# Substitutions in a minibinder against RsfS

The binder covers a patch of the ribosomal silencing factor RsfS, from Chloroflexota, where strands meet helices and loops. Aromatic and aliphatic side chains share this surface with charged ones.

Target sequence: MSTIKNYTERIEEGAKLAFDRAEEMQAQSIGHYVLTEEPKFADHFIILTVDSPRLMRAVSEEIKNALKKIQLNIHHEEGDRSSGWVLLDYGDLIIHVFAEEYREFYEIDSLLKDKGDLRGFIP

Starting binder, a helical protein of 88 residues: STEEKIYRAAEEVMRLAGATEEERRAIIETVERVIEAVKDDPDLMRAFARLLQNAVVNPAARYFVLKILKAGDSQFVVDLLKRMARNQ

Folding the sequences together gives this model.
Amino acid sequence: MSTIKNYTERIEEGAKLAFDRAEEMQAQSIGHYVLTEEPKFADHFIILTVDSPRLMRAVSEEIKNALKKIQLNIHHEEGDRSSGWVLLDYGDLIIHVFAEEYREFYEIDSLLKDKGDLRGFIP
Amino acid sequence: STEEKIYRAAEEVMRLAGATEEERRAIIETVERVIEAVKDDPDLMRAFARLLQNAVVNPAARYFVLKILKAGDSQFVVDLLKRMARNQ
């Protein structure tokens, strides 16, 4: 039980930590979704909006640093300097850092709400 | 045709990502399932072309879309397309 609890608990802790750090850094529209509909390719989504490339970089780096401290190492990071979208892939946790236009384009919040539960949200 | 645009964009996405032969097979299989699910709805077909074309130019979109397609989750894609089509 301890090994499975530690991994699942670490992912859940990581999602909450990412959510809290985004709030502390004043990112906007911060959502935590937990997917329940099968089939699924991840369990947790953190979605947040930033209003500048500087904040996008800062929030992304802070989240990575914080998650590393709880032994949650990133699987993959993607996004270019001017793309307006950074994706942090931790396997069962995926974090999207968006400029508003990309978040609106995909309507990702509505989709994730239909496939799971909204665990927390900050406007 | 829109279907031709979809396959062209999917090929470009896979080329840019350096997909292996096995990954390409899985991705195309999922693309085919999405097309079969939405082929009678021109708005959804156009949304699929847009989704893949955005993945050609945006690395985060590319990674995300490929992760879904490699996982074989065609229903996630169909549901996403329905939202995209409603918002144009």
């Amino acid at each position: 039980m301890s090994t499975i609890k530690n991994y699942t608990e670490r992912i859940e802790e990581g999602a909450k930590l990412a959510f809290d750090r985004a709030e502390e850094m004043q990112a906007q529209s911060i959502g935590h979704y937990v997917l329940t509909e099968e089939p699924k390719f991840a369990d947790h989504f953190i979605i947040l909006t930033v209003d500048s490339p500087r904040l996008m970089r800062a929030v992304s780096e802070e989240i990575k640093n914080a998650l590393k401290k709880i032994q949650l190492n990133i699987h993959h990071e993607e996004g270019d300097r001017s793309s307006g979208w950074v994706l942090l892939d931790y396997g069962d946790l995926i974090i999207h850092v968006f400029a508003e236009e990309y978040r609106e384009f995909y309507e990702i919040d509505s989709l994730l709400k239909d496939k799971g539960d909204l665990r927390g949200f900050i406007p | 045709s829109t279907e031709e645009k979809i396959y062209r964009a999917a090929e470009e996405v896979m080329r840019l990502a350096g997909a292996t032969e096995e990954e390409r097979r899985a991705i195309i299989e999922t693309v085919e399932r999405v097309i079969e699910a939405v082929k009678d709805d021109p708005d959804l077909m156009r949304a699929f072309a847009r989704l893949l074309q955005n993945a050609v130019v945006n690395p985060a979109a590319r990674y995300f879309v490929l992760k879904i397609l490699k996982a074989g989750d065609s229903q996630f894609v169909v549901d996403l397309l329905k939202r995209m089509a409603r918002n144009q």

All structures and outcomes here are computed rather than measured, with each substitution judged by how its modelled interface scores. Every round is built on, and compared with, the current lead, which at first is the starting binder.

## Round 1: F64H

What happens when histidine replaces phenylalanine in binder helix 4?

Prediction: Computed binding goes down sharply. F64 sits in a largely hydrophobic pocket formed by target F41, F45, W85, L87, H96 and I108. Histidine keeps only W85 and H96, probably because its smaller, polar ring suits the pocket poorly.

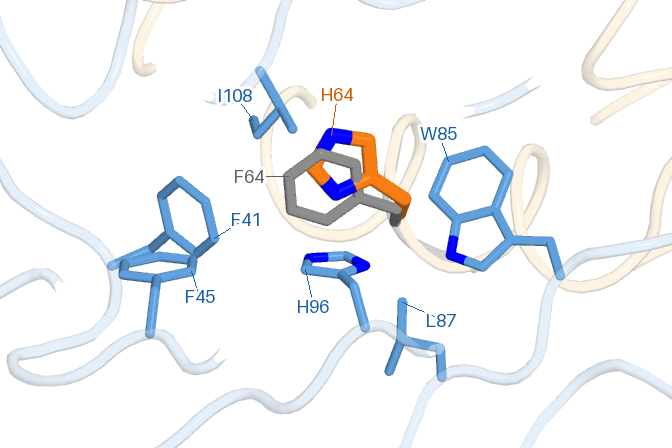
F64H is shown with the old side chain gray, the new one orange, and target F41, F45, W85, L87, H96 and I108 blue. Each close-up shows one of several predicted models, with close polar atoms joined by dashes; only those that persist from model to model count as bonds in the text.

## Round 2: Y7R + M84I

How does the binder fare with arginine in helix 1 and isoleucine in helix 5?

Prediction: It scores about level with the current lead, which stays. Position 7 has no lasting target contact with either residue. Isoleucine rests against target F105 and Y106 as methionine does, suggesting that a branched hydrophobic side chain also fits here.

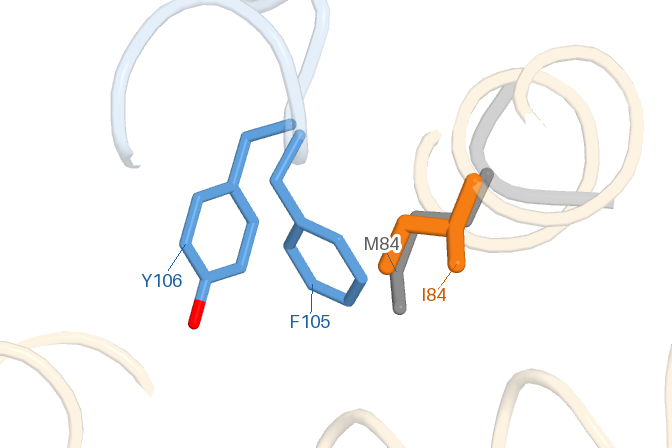
M84I is shown with target F105 and Y106.

## Round 3: A61L

What follows from exchanging alanine for leucine in helix 4?

Prediction: Predicted affinity increases, and this variant becomes the current lead. Alanine touches only target W85, while leucine also reaches Y106, plausibly filling space between the two aromatic rings. Nearby, binder N54 leaves target F105 and forms a hydrogen bond with Y106. Binder A71 also meets target F41, and binder R86 gains a salt bridge to target E107.

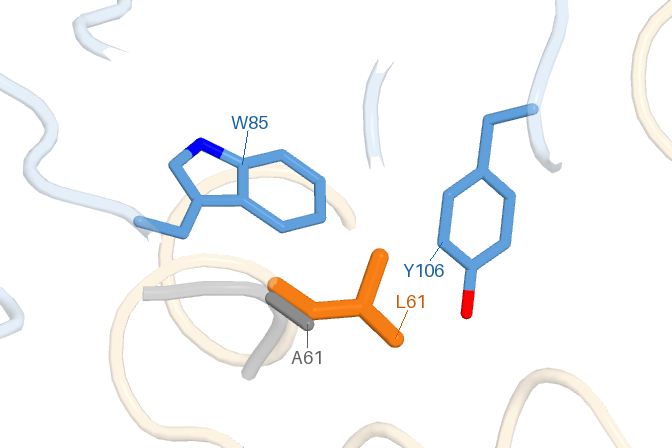
A61L is shown with target W85 and Y106.

## Round 4: F64H

What does histidine at 64 do with leucine now at 61?

Prediction: The variant scores far below the current lead. Histidine holds on to target F41, L87 and H96 but loses F45 and W85. The neighbouring leucine does not appear to compensate for a more polar ring.

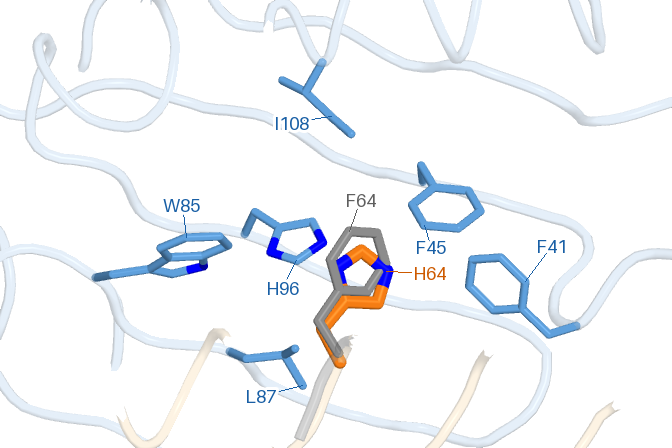
F64H is shown with target F41, F45, W85, L87, H96 and I108.

## Round 5: F76Y + L80A

What is the effect of adding a hydroxyl and shortening a side chain in helix 5?

Prediction: Computed binding goes down. Tyrosine keeps the contacts of F76 with target F41, L111 and K115. L80 lies against target Y106 and L111, whereas alanine only grazes L111, and binder M84 and N87 lose touch with target F105. Lost hydrophobic packing is a likely cause, though neither substitution is tested alone.

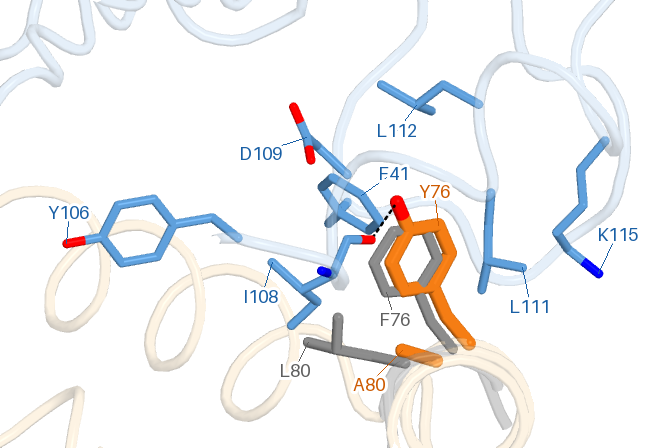
F76Y + L80A is shown with target residues including F41, Y106, L111 and K115.

## Round 6: K67E + R83Q

How does the design respond to glutamate in helix 4 and glutamine in helix 5?

Prediction: Predicted affinity decreases. K67 forms a salt bridge with target D89 and lies along F41 and I94. Glutamate, which carries the same charge as D89, merely brushes F41. Glutamine at 83 gives up arginine's salt bridge to target D114, but keeps L111 and makes hydrogen bonds to the backbone of Y106 and E107. Either lost charge pair could contribute.

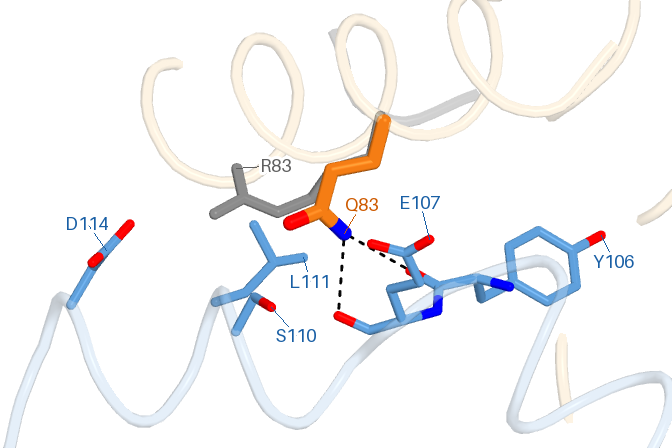
R83Q is shown with target Y106, E107, S110, L111 and D114.

## Round 7: D73A + L81V

What comes of alanine in the loop before helix 5, together with valine in that helix?

Prediction: The pair scores above the current lead and replaces it, joining A61L. D73 touches target P39 and forms a salt bridge with K115, while alanine only skims P39 and F41. Binder D79 now lies against target K115, and position 81 has no persistent target contact before or after. These contacts do not readily explain the gain.

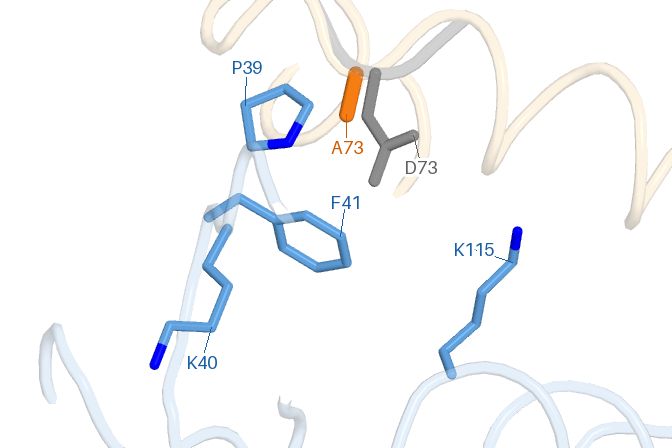
D73A is shown with target P39, K40, F41 and K115.

## Round 8: R83G + N87D

What do glycine and aspartate do toward the end of helix 5?

Prediction: Computed binding goes down steeply. R83 lies along target E107, S110 and L111, with hydrogen bonds to S110 and a salt bridge to D114. Glycine loses nearly all of this and may also loosen the helix. N87 makes hydrogen bonds to target E107 and the backbone of F105, whereas aspartate brings a negative charge near E107, where repulsion is likely.

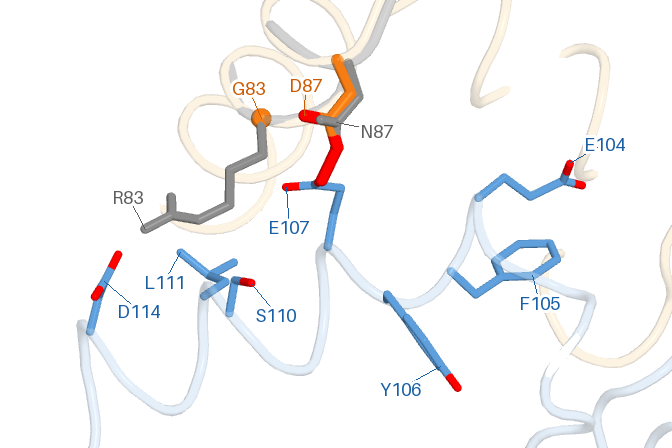
R83G + N87D is shown with target residues including F105, E107, S110, L111 and D114.

## Round 9: L61V + R83Y

How do valine in helix 4 and tyrosine in helix 5 compare with the current lead?

Prediction: Together they score far below it. Valine still touches target W85 and Y106. Tyrosine still lies along target E107, S110 and L111, though it loses the hydrogen bonds to S110 and trades the D114 salt bridge for a hydrogen bond. With so much retained, the contacts do not account for the size of the drop.

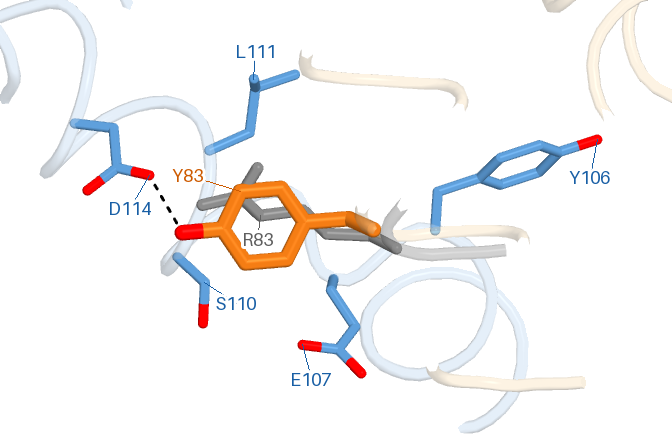
R83Y is shown with target Y106, E107, S110, L111 and D114.

## Round 10: D79N + R83E

What happens when one charge in helix 5 is removed and another reversed?

Prediction: Predicted affinity decreases greatly. Asparagine at 79 loses the salt bridge to target K115 and makes a hydrogen bond to D114 instead. Glutamate at 83 loses target S110, L111 and D114 and sits close to the like-charged E107. The pair probably spoils the charge match with this target helix and its adjoining loop.

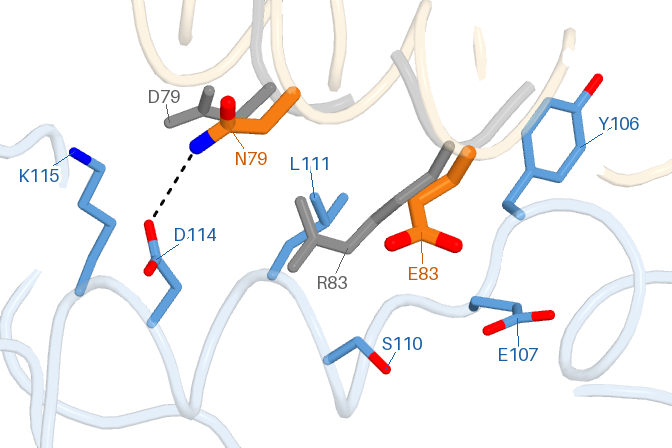
D79N + R83E is shown with target residues including E107, D114 and K115.

## Round 11: L61T + F64K

How does helix 4 fare with threonine and lysine?

Prediction: Computed binding goes down by a wide margin. No reliable bound arrangement emerges, so the new contacts are unknown. In the current lead, L61 meets target W85 and Y106, and F64 meets F41, F45, L87 and H96. Burying a hydroxyl and a charge on such a hydrophobic surface would probably be costly.

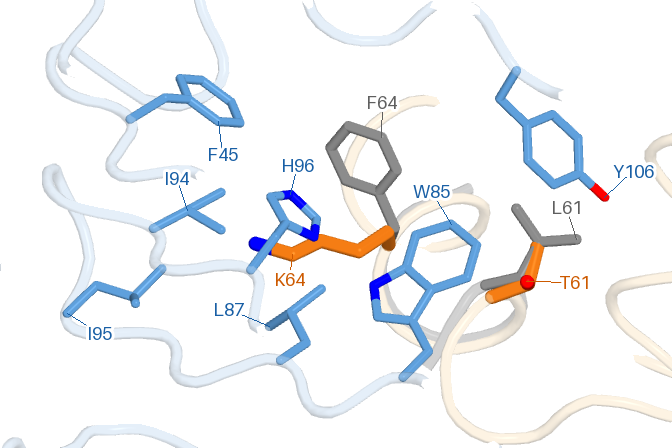
L61T + F64K is laid onto the earlier design's pose, with target residues including F45, W85, L87, H96 and Y106.

## Round 12: F64W + L80Q

What results from tryptophan in helix 4 and glutamine in helix 5?

Prediction: The variant scores below the current lead. Tryptophan keeps the partners of F64 and adds target W85 and I94. Glutamine retains target L111 but exchanges leucine's packing against Y106 for a hydrogen bond to its backbone. Crowding at 64 or polarity at 80 could be responsible, and the pairing leaves this open.

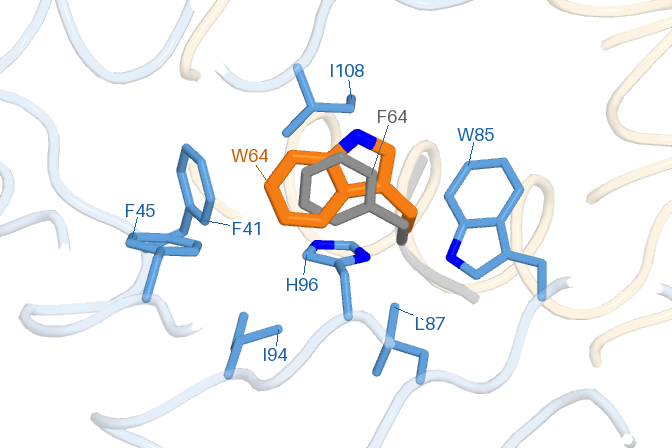
F64W is shown with target residues including F41, F45, W85, L87, I94 and H96.

## Round 13: A10L

What does leucine in place of alanine do in helix 1?

Prediction: Predicted affinity is essentially unchanged, and the current lead stays. Neither residue keeps contact with the target, so the added bulk apparently has little bearing on the interface.

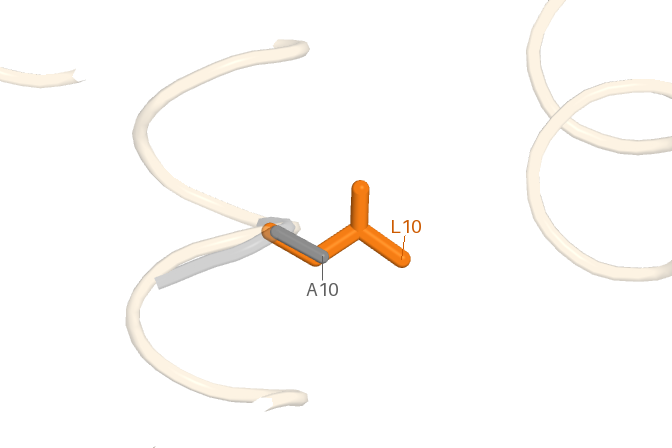
A10L is shown, with no target residue close enough to be drawn.

## Round 14: R83Q + R86Q

What follows when both of these helix 5 arginines become glutamine?

Prediction: Computed binding holds about steady, and the pair is not kept. The salt bridges from R83 to target D114 and from R86 to target E107 both disappear. Q86 has no regular partner, but Q83 touches target L111 and makes hydrogen bonds to the backbone of Y106 and E107, which may compensate. This points to K67E as the likelier cause of the loss in round 6, although the backgrounds differ.

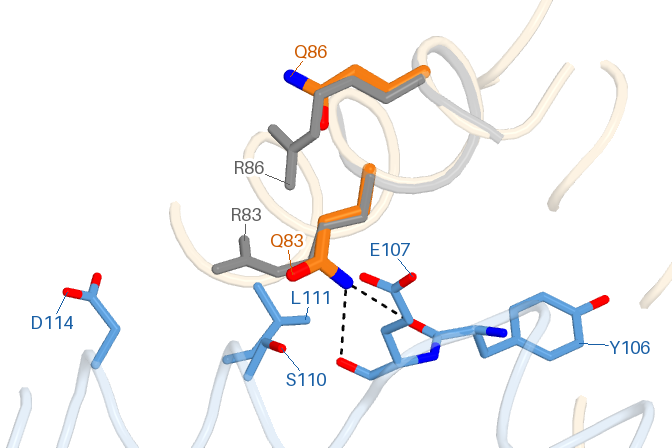
R83Q + R86Q is shown with target Y106, E107, S110, L111 and D114.

## Round 15: V13A

What is the effect of shortening valine to alanine in helix 1?

Prediction: The variant scores on a par with the current lead and is not carried forward. Position 13 makes no sustained target contact either way, which fits the lack of change.

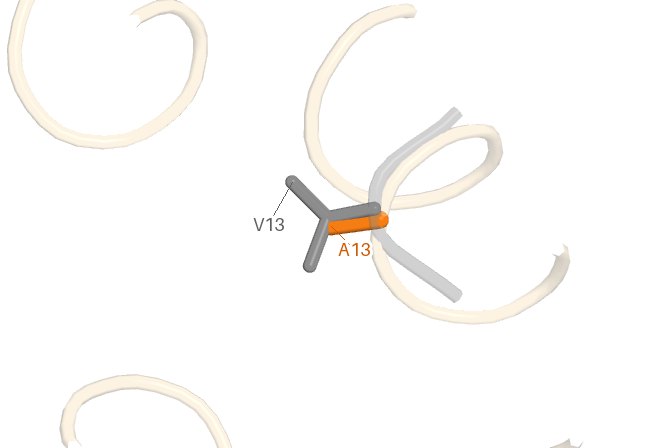
V13A is shown, with no target residue near enough to be drawn.

## Round 16: F64H

How does histidine at 64 fare alongside A61L + D73A + L81V?

Prediction: Predicted affinity decreases sharply. Histidine keeps target F41, L87 and H96 and loses F45. Target F45 is lost in every F64H variant, but also in round 14 with little effect, so the ring's polarity seems a better explanation than that contact alone.

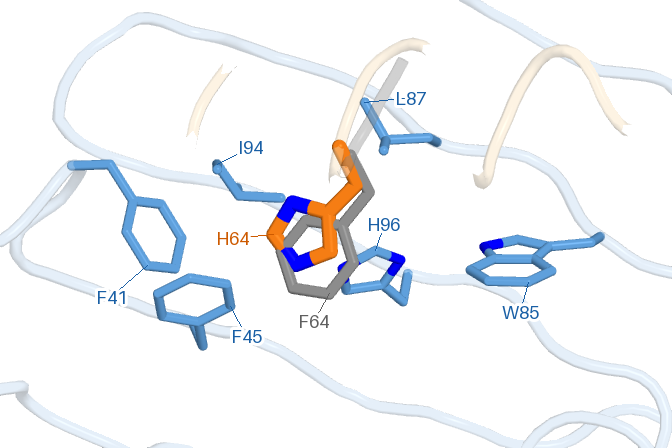
F64H is shown with target F41, F45, W85, L87, I94 and H96.

## Round 17: N54D + M84V

What happens with aspartate in helix 3 and valine in helix 5?

Prediction: Computed binding goes up, making this variant the current lead. Aspartate keeps asparagine's hydrogen bond to target Y106, and valine keeps methionine's contacts with F105 and Y106. Binder R83 gains a salt bridge to target E107. A carboxylate may accept the tyrosine's hydrogen bond more strongly, and valine may fit more compactly, but neither substitution can be credited alone.

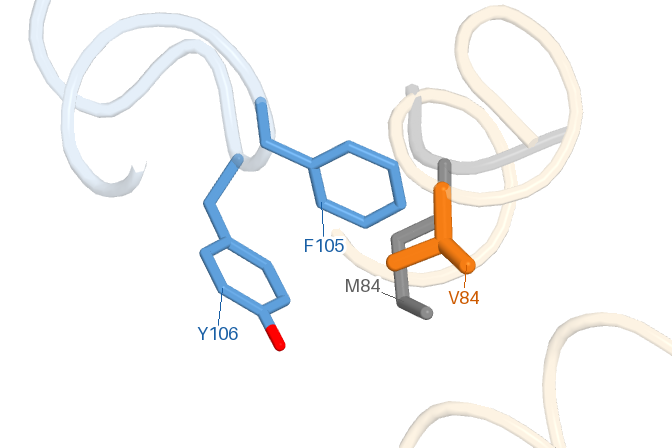
M84V is shown with target F105 and Y106.

## Round 18: R50K

What does exchanging arginine for lysine do in helix 3?

Prediction: Predicted affinity stays much the same, so R50 remains. Both side chains rest against target F105, and a long, positively charged residue of either kind seems to serve.

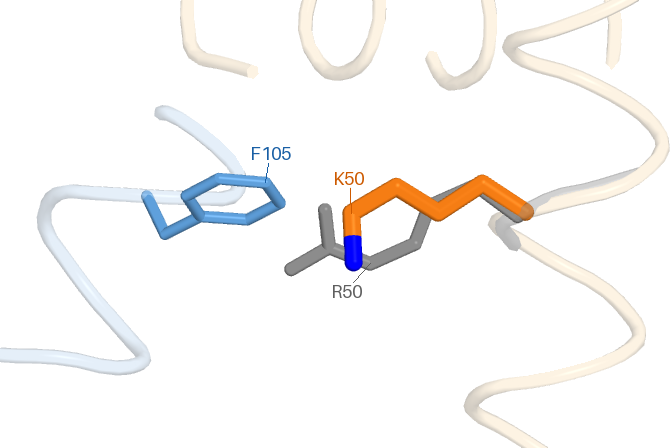
R50K is shown with target F105.

## The final design

The best design overall comes from round 17 and carries N54D + A61L + D73A + L81V + M84V. It scores far above the starting binder, and its interface is predicted with confidence.

Final sequence: STEEKIYRAAEEVMRLAGATEEERRAIIETVERVIEAVKDDPDLMRAFARLLQDAVVNPALRYFVLKILKAGASQFVVDLVKRVARNQ

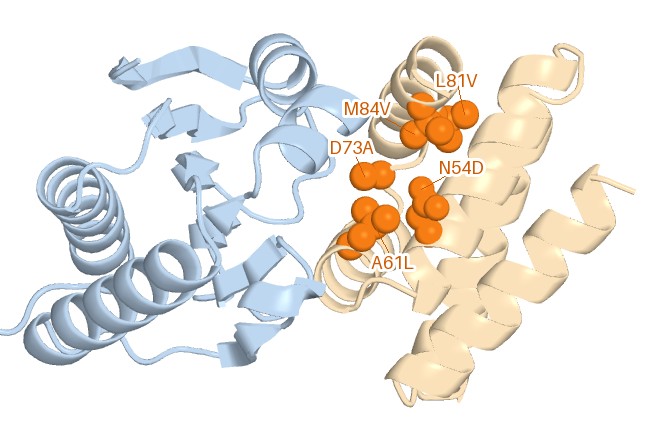
The whole final complex is shown with the target pale blue, the binder pale orange, and side chains that differ from the start as orange spheres.

## What this target wants from a binder

The predictions favor a hydrophobic centre carried by binder helices 4 and 5. The clearest preferences, from single substitutions, are phenylalanine over histidine at 64, in the pocket of target F41, F45, L87 and H96, and leucine over alanine at 61, between target W85 and Y106. Paired substitutions support keeping L80 against target Y106 and L111. Binder 84 accepts methionine, isoleucine or valine against target F105 and Y106. Binder F76 covers target F41 and L111, and binder Y63, never varied, lies across the target's strands.

Around that centre, the predictions favor matched polar partners: binder K67 with target D89, binder D79 with target K115, binder D54 with target Y106, and binder N87 with target E107. Binder 83 suits arginine or glutamine, both of which combine hydrogen bonds with packing against target L111. The helix 1 positions tried matter little.

The predictions argue against histidine at 64. With less certainty, since the substitutions come in pairs, they also disfavor polar side chains at 61, lysine at 64, small or polar ones at 80, glycine or tyrosine at 83, and negative charges at 67, 83 or 87, which face the target's acidic residues.